The target is NrdH-redoxin from Bacillales: MKPSVKIYTISTCSDCHQAKRYFKEHQIDFIEYNCEDNPEYAEEVLRLTGMQTVPTIVIDDQVFVGFADNFKEITALLG

The starting nanobody, numbered like the target straight along its chain, was: QVQLVESGGGLVQAGDSLRVSCAGSGFISSFDYIGWFRQAPGKEREFVASINRGGITFYADSVRGRFTISRDNAESMMYLQMNSLKPEDTAVYYCAAWDLIPSPSGTVTFTFYWGQGTQVTVSS

Structure prediction before any mutation:
């Protein structure tokens, strides 16, 4: 079963690029919400996490702040 | 507390020009990005224009060539000059300012500050 993956990003975020590269290389479908495109995405990050930090990655019902910082758990869920 | 106050909205005819202004409490020039968003009735808020700390401007395709963003760092003001206005430009226009704070792991923390909006109505 494929998990639902959402990622909140900005264009200059290197950890965001690493996360997206990983998803693409492992054929993981995801929905990207670029916070520069719509301020409501940044407000959703605040509601989800209590902070406005990207990447914020939502896998099914789990929320992660940072890709590299959570690499082991994220890849275990997606693997 | 940072506050952003828009002014200059109003009712105009299609083809007219209008300049909206944003005044910031504190130092608006200290933000990485300042910009304009808009929200039409029944639609999501959408990006219009931004200008970064280095003076690089970005525009939504729907306004490119018609709108010009500028800022006056000495006066803590930002402007959006809107030319050749269309009924489709009718919306509440929001001023925004935000910073980007990178971490060693490559995450970025940002803080958005929003104005309360100014109504722009373009009649045909």

Every structure and binding outcome described here was computed by a prediction model, and none was measured.

The first step combined Y33H in CDR1 with G106P in CDR3. Tyr33 had only grazed the target's Glu36, while Gly106 made a backbone-to-backbone hydrogen bond with the target's Asp15. Predicted affinity was far lower, and the starting design remained the template, the best design so far on which each step was built. The variant could not be placed with confidence. Proline lacks a backbone NH and restricts the chain's shape, so it may have disrupted the bond to Asp15, though the histidine could have contributed too.

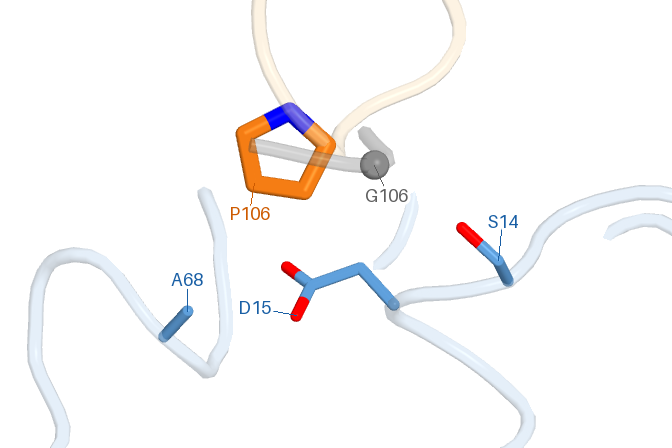
G106P near the target's Ser14, Asp15 and Ala68, with the old side chain gray, the new one orange and target residues blue. These views use one predicted model apiece and draw its polar contacts as dashes; the text goes by what most predictions agree on, which may be fewer bonds.

Next came L100M and F110Y, both in CDR3. Leu100 rested on the target's Ile10. Phe110 lay against the target's Ile10, Cys35, Ala42, Gln52 and Val54, and its backbone bonded to that of Gln52. The pair was predicted to diminish binding and was dropped. No reliable pose emerged. Tyrosine's hydroxyl may have been hard to accommodate in such a nonpolar pocket, but its effect could not be separated from that of the flexible methionine.

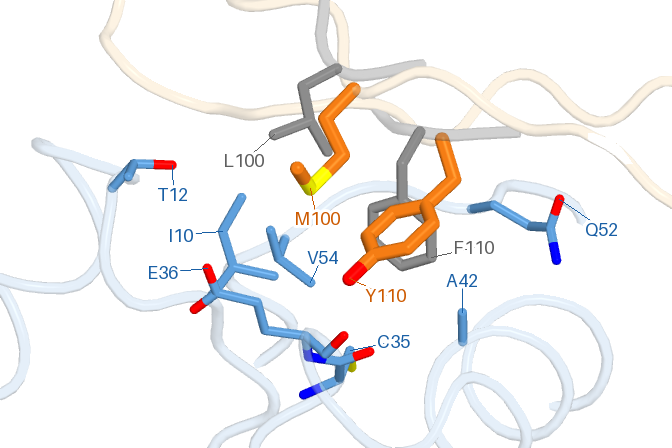
F110Y and L100M among the target's Ile10, Cys35, Glu36, Ala42, Gln52 and Val54.

The third step was S103G, at a CDR3 serine with no lasting contact to the target. This design scored above the template and replaced it. Gly103 made no contact either, but the backbone of framework Phe47 gained a hydrogen bond to the target's Glu40, and the binder's Glu46 came close to that same residue despite their like charges. Glycine's extra freedom may have let the loop settle and the framework shift.

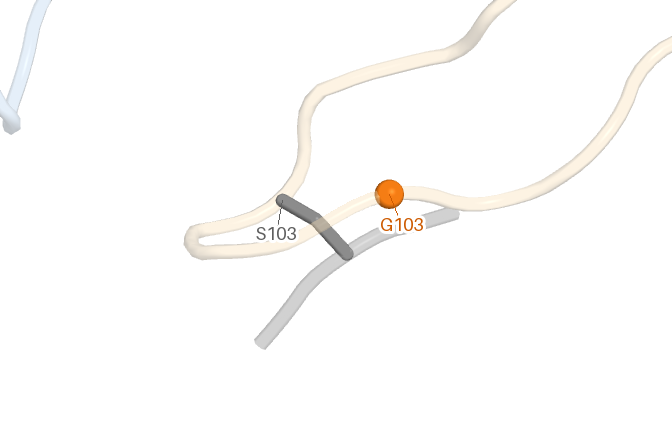
S103G, with no target residue near enough to draw.

R53S then changed a CDR2 arginine that likewise had no persistent partner on the target. The edit was expected to hurt binding, so Arg53 stayed. The serine touched nothing on the target, and both recent approaches to Glu40, from the binder's Phe47 and Glu46, disappeared. Perhaps the positive charge had suited this rather acidic target from a distance, but no direct contact explained the result.

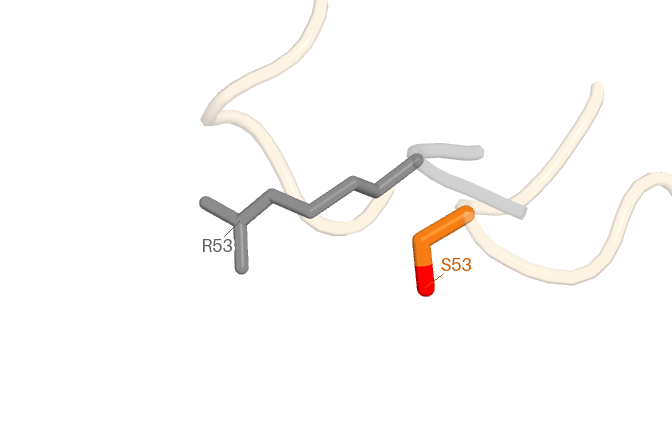
R53S, with no target residue within drawing range.

Back in CDR3, T109L was paired with F112G. Thr109 hydrogen-bonded to the target's Thr53, and Phe112 leaned on the target's Ala42 and Gln52. The combination was predicted to be severely damaging and was set aside. The model found no convincing placement. Leucine has no hydroxyl to offer Thr53 and glycine has no side chain to pack, so either loss, or both, could have been responsible.

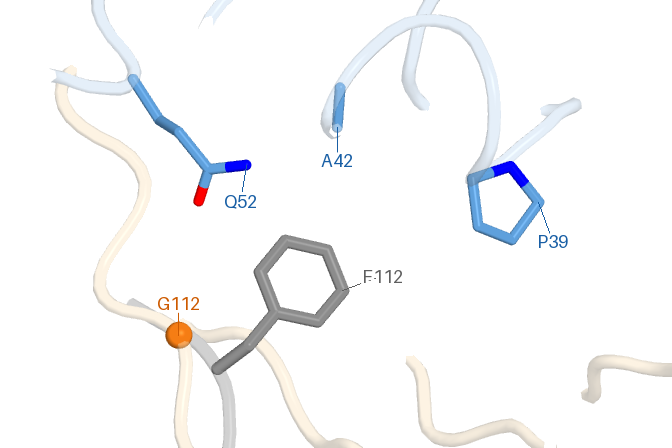
F112G beside the target's Pro39, Ala42 and Gln52.

The sixth step joined V108T to F112W. In CDR3, Val108 sat against the target's Ile10 and Cys13 and paired its backbone with Val54, while Phe112 covered Ala42 and Gln52. Predicted affinity was lower, and the template was kept. Thr108 preserved the backbone bond but lost both packing contacts, and Trp112 packed only on Gln52. The binder's Phe58 picked up the target's Asn38, while its Tyr33 and Phe47 lost hydrogen bonds to Glu36 and Glu40. Threonine is shaped like valine but is polar, which probably suited this greasy patch less well. The bulkier tryptophan may also have shifted the fit.

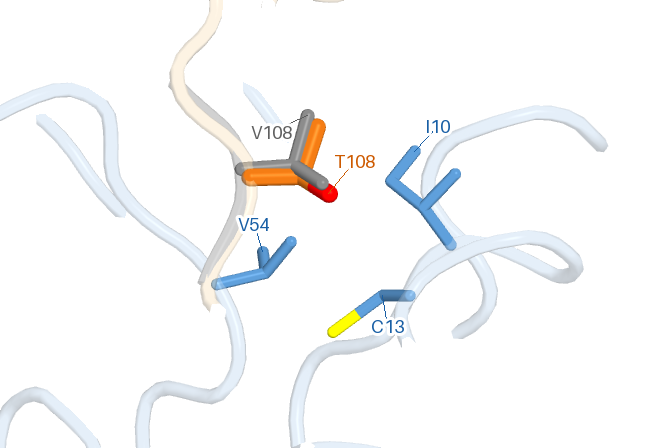
V108T with the target's Ile10, Cys13 and Val54.

S105E and G106N altered two neighbors in CDR3. Ser105 had a hydrogen bond to the target's Asp69, and Gly106 had its backbone bond to Asp15. The variant scored far below the template and went no further. Its position on the target was uncertain. A glutamate next to Asp69 would plausibly be repelled. This was also the second large drop involving Gly106, hinting at little room for a side chain there, although neither step changed the glycine alone.

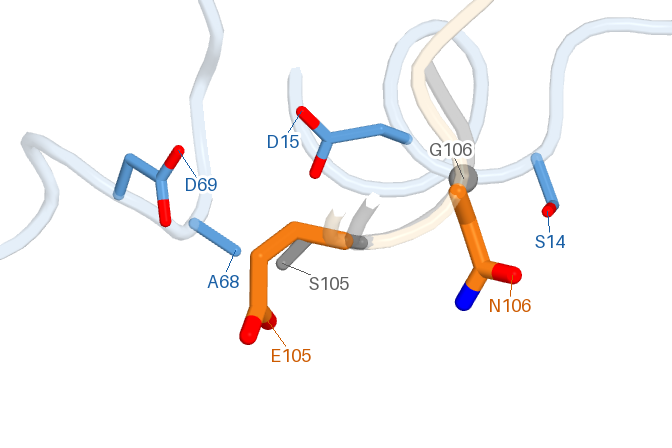
S105E and G106N near the target's Ser14, Asp15, Ala68 and Asp69.

Y33N was tested by itself. In the current template, Tyr33 of CDR1 made a hydrogen bond to the target's Glu36. The edit was predicted to diminish binding, and tyrosine was retained. Asn33 made no lasting contact with the target. Asparagine can donate a hydrogen bond, but it was probably too short to reach as the tyrosine had.

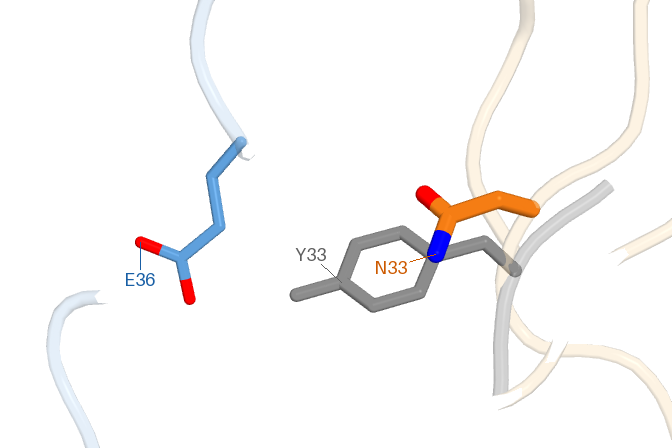
Y33N and the target's Glu36.

The ninth step introduced Y33D together with L100N. Tyr33 was bonded to the target's Glu36, and Leu100 in CDR3 brushed Ile10 and Glu36. Predicted affinity was much lower, leaving the template unchanged. There was no trustworthy pose to inspect. Aspartate would have put a negative charge near Glu36, and asparagine would have removed nonpolar surface beside Ile10, so both were plausible causes.

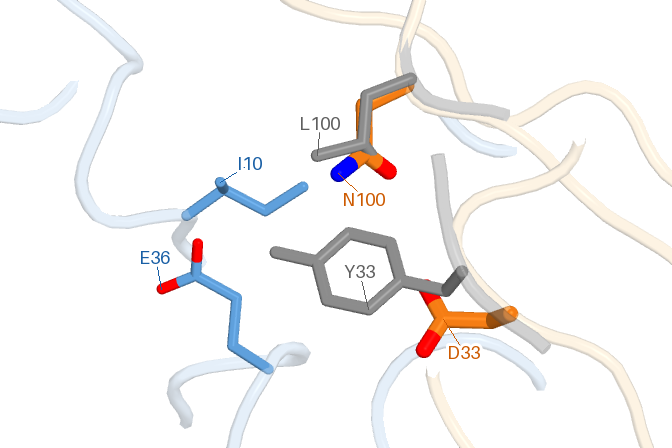
L100N and Y33D with the target's Ile10 and Glu36.

T107I and F112V followed, both in CDR3. Thr107 lay on the target's Asp15 and Thr53, and Phe112 on Ala42 and Gln52. Together they scored below the template and were discarded. Ile107 kept the threonine's contacts and added the target's Pro55. Val112 made a backbone hydrogen bond to Gln52 but no longer packed there or on Ala42, and the binder's Glu46 moved away from Glu40. The lost aromatic surface may have outweighed these gains, though a cost from isoleucine could not be excluded.

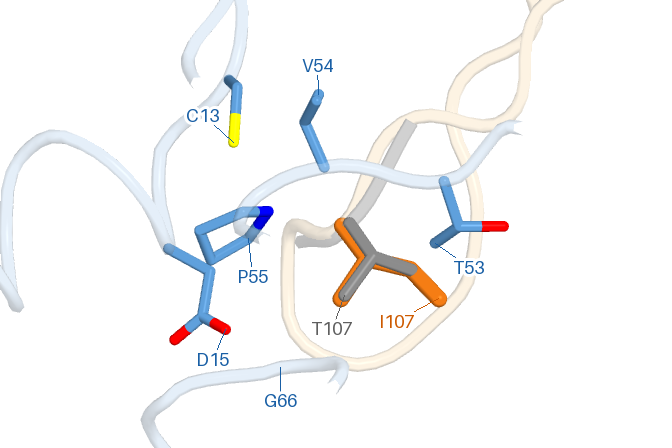
T107I among the target's Cys13, Asp15, Thr53, Val54, Pro55 and Gly66.

The eleventh step made I28L in CDR1 and I56T in CDR2, where neither isoleucine had a regular contact with the target. The pair was predicted to boost binding and entered the template alongside Gly103. The new residues also stayed clear of the target. Meanwhile the binder's Tyr33 lost its bond to Glu36, and Phe110 stopped packing on Gln52 and Val54. The contacts did not explain the gain, but they suggested that the Tyr33 hydrogen bond was not essential.

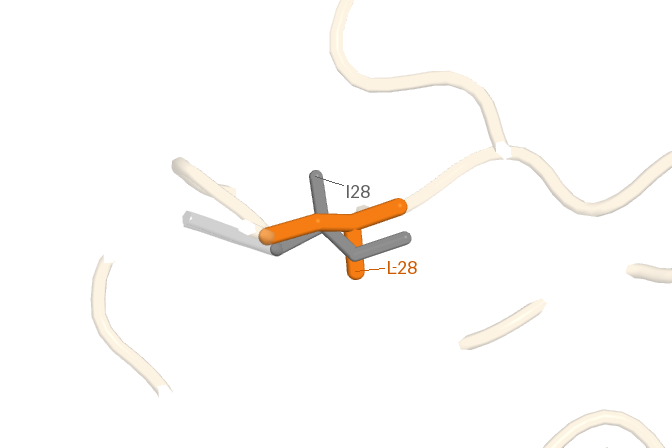
I28L, with no target residue close enough to show.

F110D was a single edit in CDR3. The phenylalanine now nestled against the target's Ile10, Cys35 and Ala42, with its backbone still bonded to Gln52. This edit was predicted to be highly damaging, and Phe110 stayed. The variant had no dependable pose. Aspartate would have stripped away the ring's packing and brought a charge into nonpolar surroundings, where shedding its water is costly.

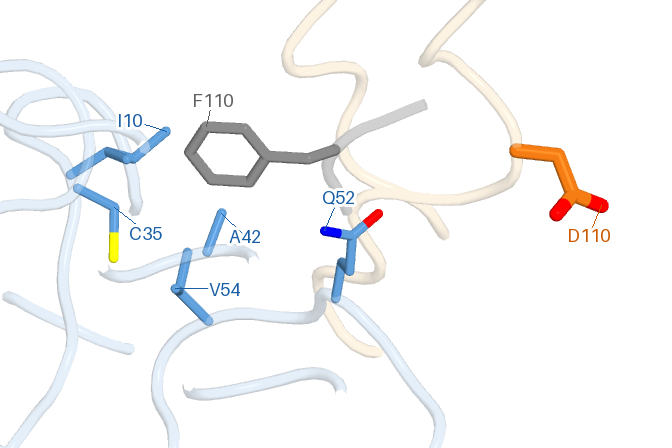
F110D laid onto the template's pose, with the target's Ile10, Cys35, Ala42, Gln52 and Val54.

Then T57L in CDR2 was combined with T111K in CDR3. Neither threonine had engaged the target consistently. Predicted affinity was higher, and both edits were carried forward in a new template. Leu57 and Lys111 formed no stable contacts of their own. The added positive charge might have complemented the acidic target, or the loops might have been better supported, but the contacts gave no answer and neither edit could be credited alone.

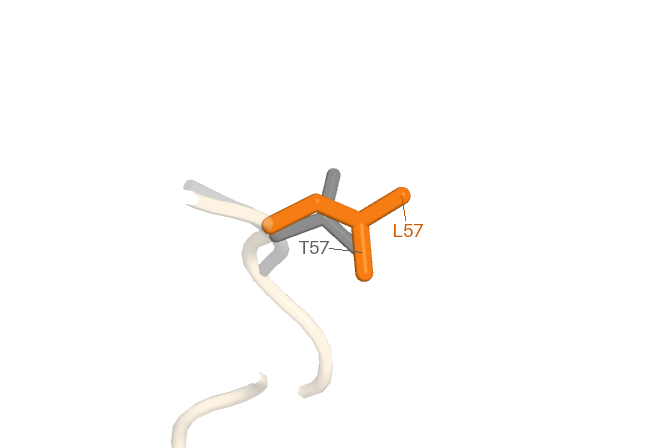
T57L, with no target residue in range to draw.

G103T and F110L came next, both in CDR3. Gly103 was away from the target, whereas Phe110 filled the pocket at the target's Ile10, Cys35 and Ala42. The pair was predicted to be tolerated, scoring about level with the template, which was retained. Thr103 made no contact. Leu110 packed on Ile10 and Gln52 and kept the backbone bond to Gln52. Nearby, the binder's Thr107 traded Thr53 for Pro55, Ser105 lost its bond to Asp69, and Val108 lost Ile10. Set beside the aspartate result, this suggested that nonpolar character mattered more at position 110 than an aromatic ring.

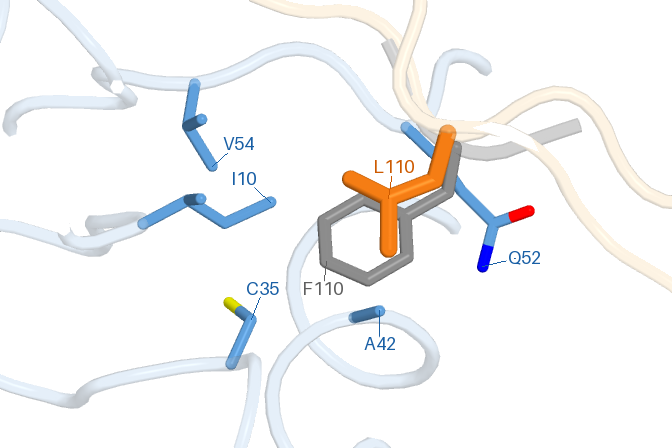
F110L with the target's Ile10, Cys35, Ala42, Gln52 and Val54.

F58Y added a hydroxyl to a CDR2 phenylalanine that only skimmed the target's Glu36 and Asp37. Predicted affinity was essentially unchanged, and the edit was not adopted. Tyr58 found no regular partner, so this position probably lay too far toward the rim for the hydroxyl to matter.

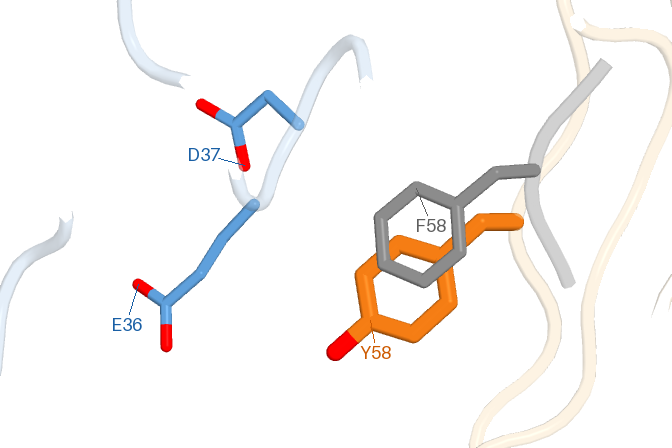
F58Y near the target's Glu36 and Asp37.

Another step paired Y33W in CDR1 with F112V in CDR3. Tyr33 was by now only lightly touching the target's Glu36, and Phe112 rested on Gln52. The variant scored far below the template and was not kept. Trp33 reached the target's Pro39 and the binder's Trp98 gained Ala42, but Val112 hardly met Gln52, and framework Glu44 lost its packing and salt bridge with the target's Arg47. The larger ring and the smaller valine may together have tilted the binder away from that charge pair.

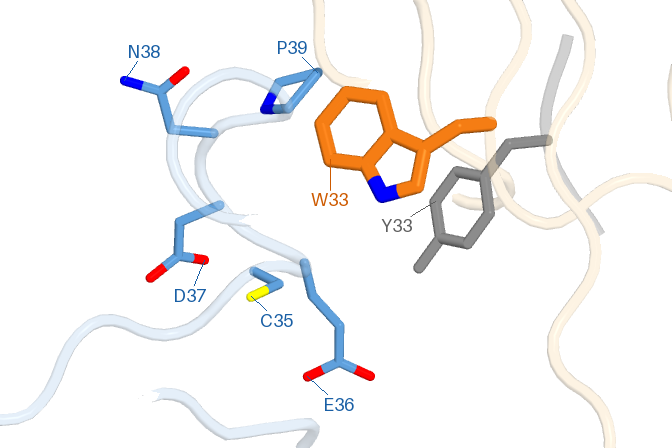
Y33W with the target's Cys35, Glu36, Asp37, Asn38 and Pro39.

The best design overall came from the thirteenth step and carried I28L, I56T, T57L, S103G and T111K: QVQLVESGGGLVQAGDSLRVSCAGSGFLSSFDYIGWFRQAPGKEREFVASINRGGTLFYADSVRGRFTISRDNAESMMYLQMNSLKPEDTAVYYCAAWDLIPGPSGTVTFKFYWGQGTQVTVSS

It scored far above the starting design, with a moderately confident predicted interface. None of its edited residues held a steady contact with the target, so their benefit was presumably indirect.

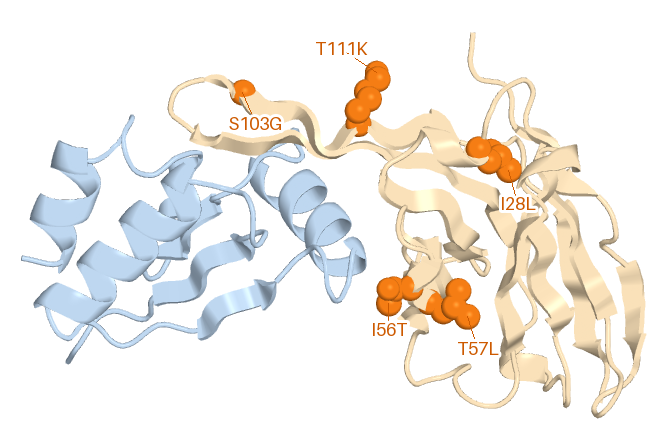
The final complex, with the target pale blue, the binder pale orange and side chains that differ from the start as orange spheres.

For this target, the predictions favored a CDR3 that paired its backbone at positions 106, 108 and 110 with the target's Asp15, Val54 and Gln52. They favored nonpolar side chains along that stretch: valine at 108 against Ile10 and Cys13, phenylalanine or perhaps leucine at 110 by Ile10, and phenylalanine at 112 on Gln52. Small residues completed it, with Gly106, Thr107, and the hydroxyls of Ser105 and Thr109 facing the target's Asp69 and Thr53. Alongside, the binder's Phe37, Phe47 and Trp98 covered the target's Pro39, while its Glu44 and Arg45 formed salt bridges with the target's Arg47 and Glu43.

The predictions also favored keeping the binder's Tyr33 and Arg53. The clearest thing to avoid was a negative charge at position 110. On the weaker evidence of paired edits, they also disfavored acidic residues facing the target's Glu36 or Asp69, a polar side chain at 108, and replacing Gly106 or Phe112.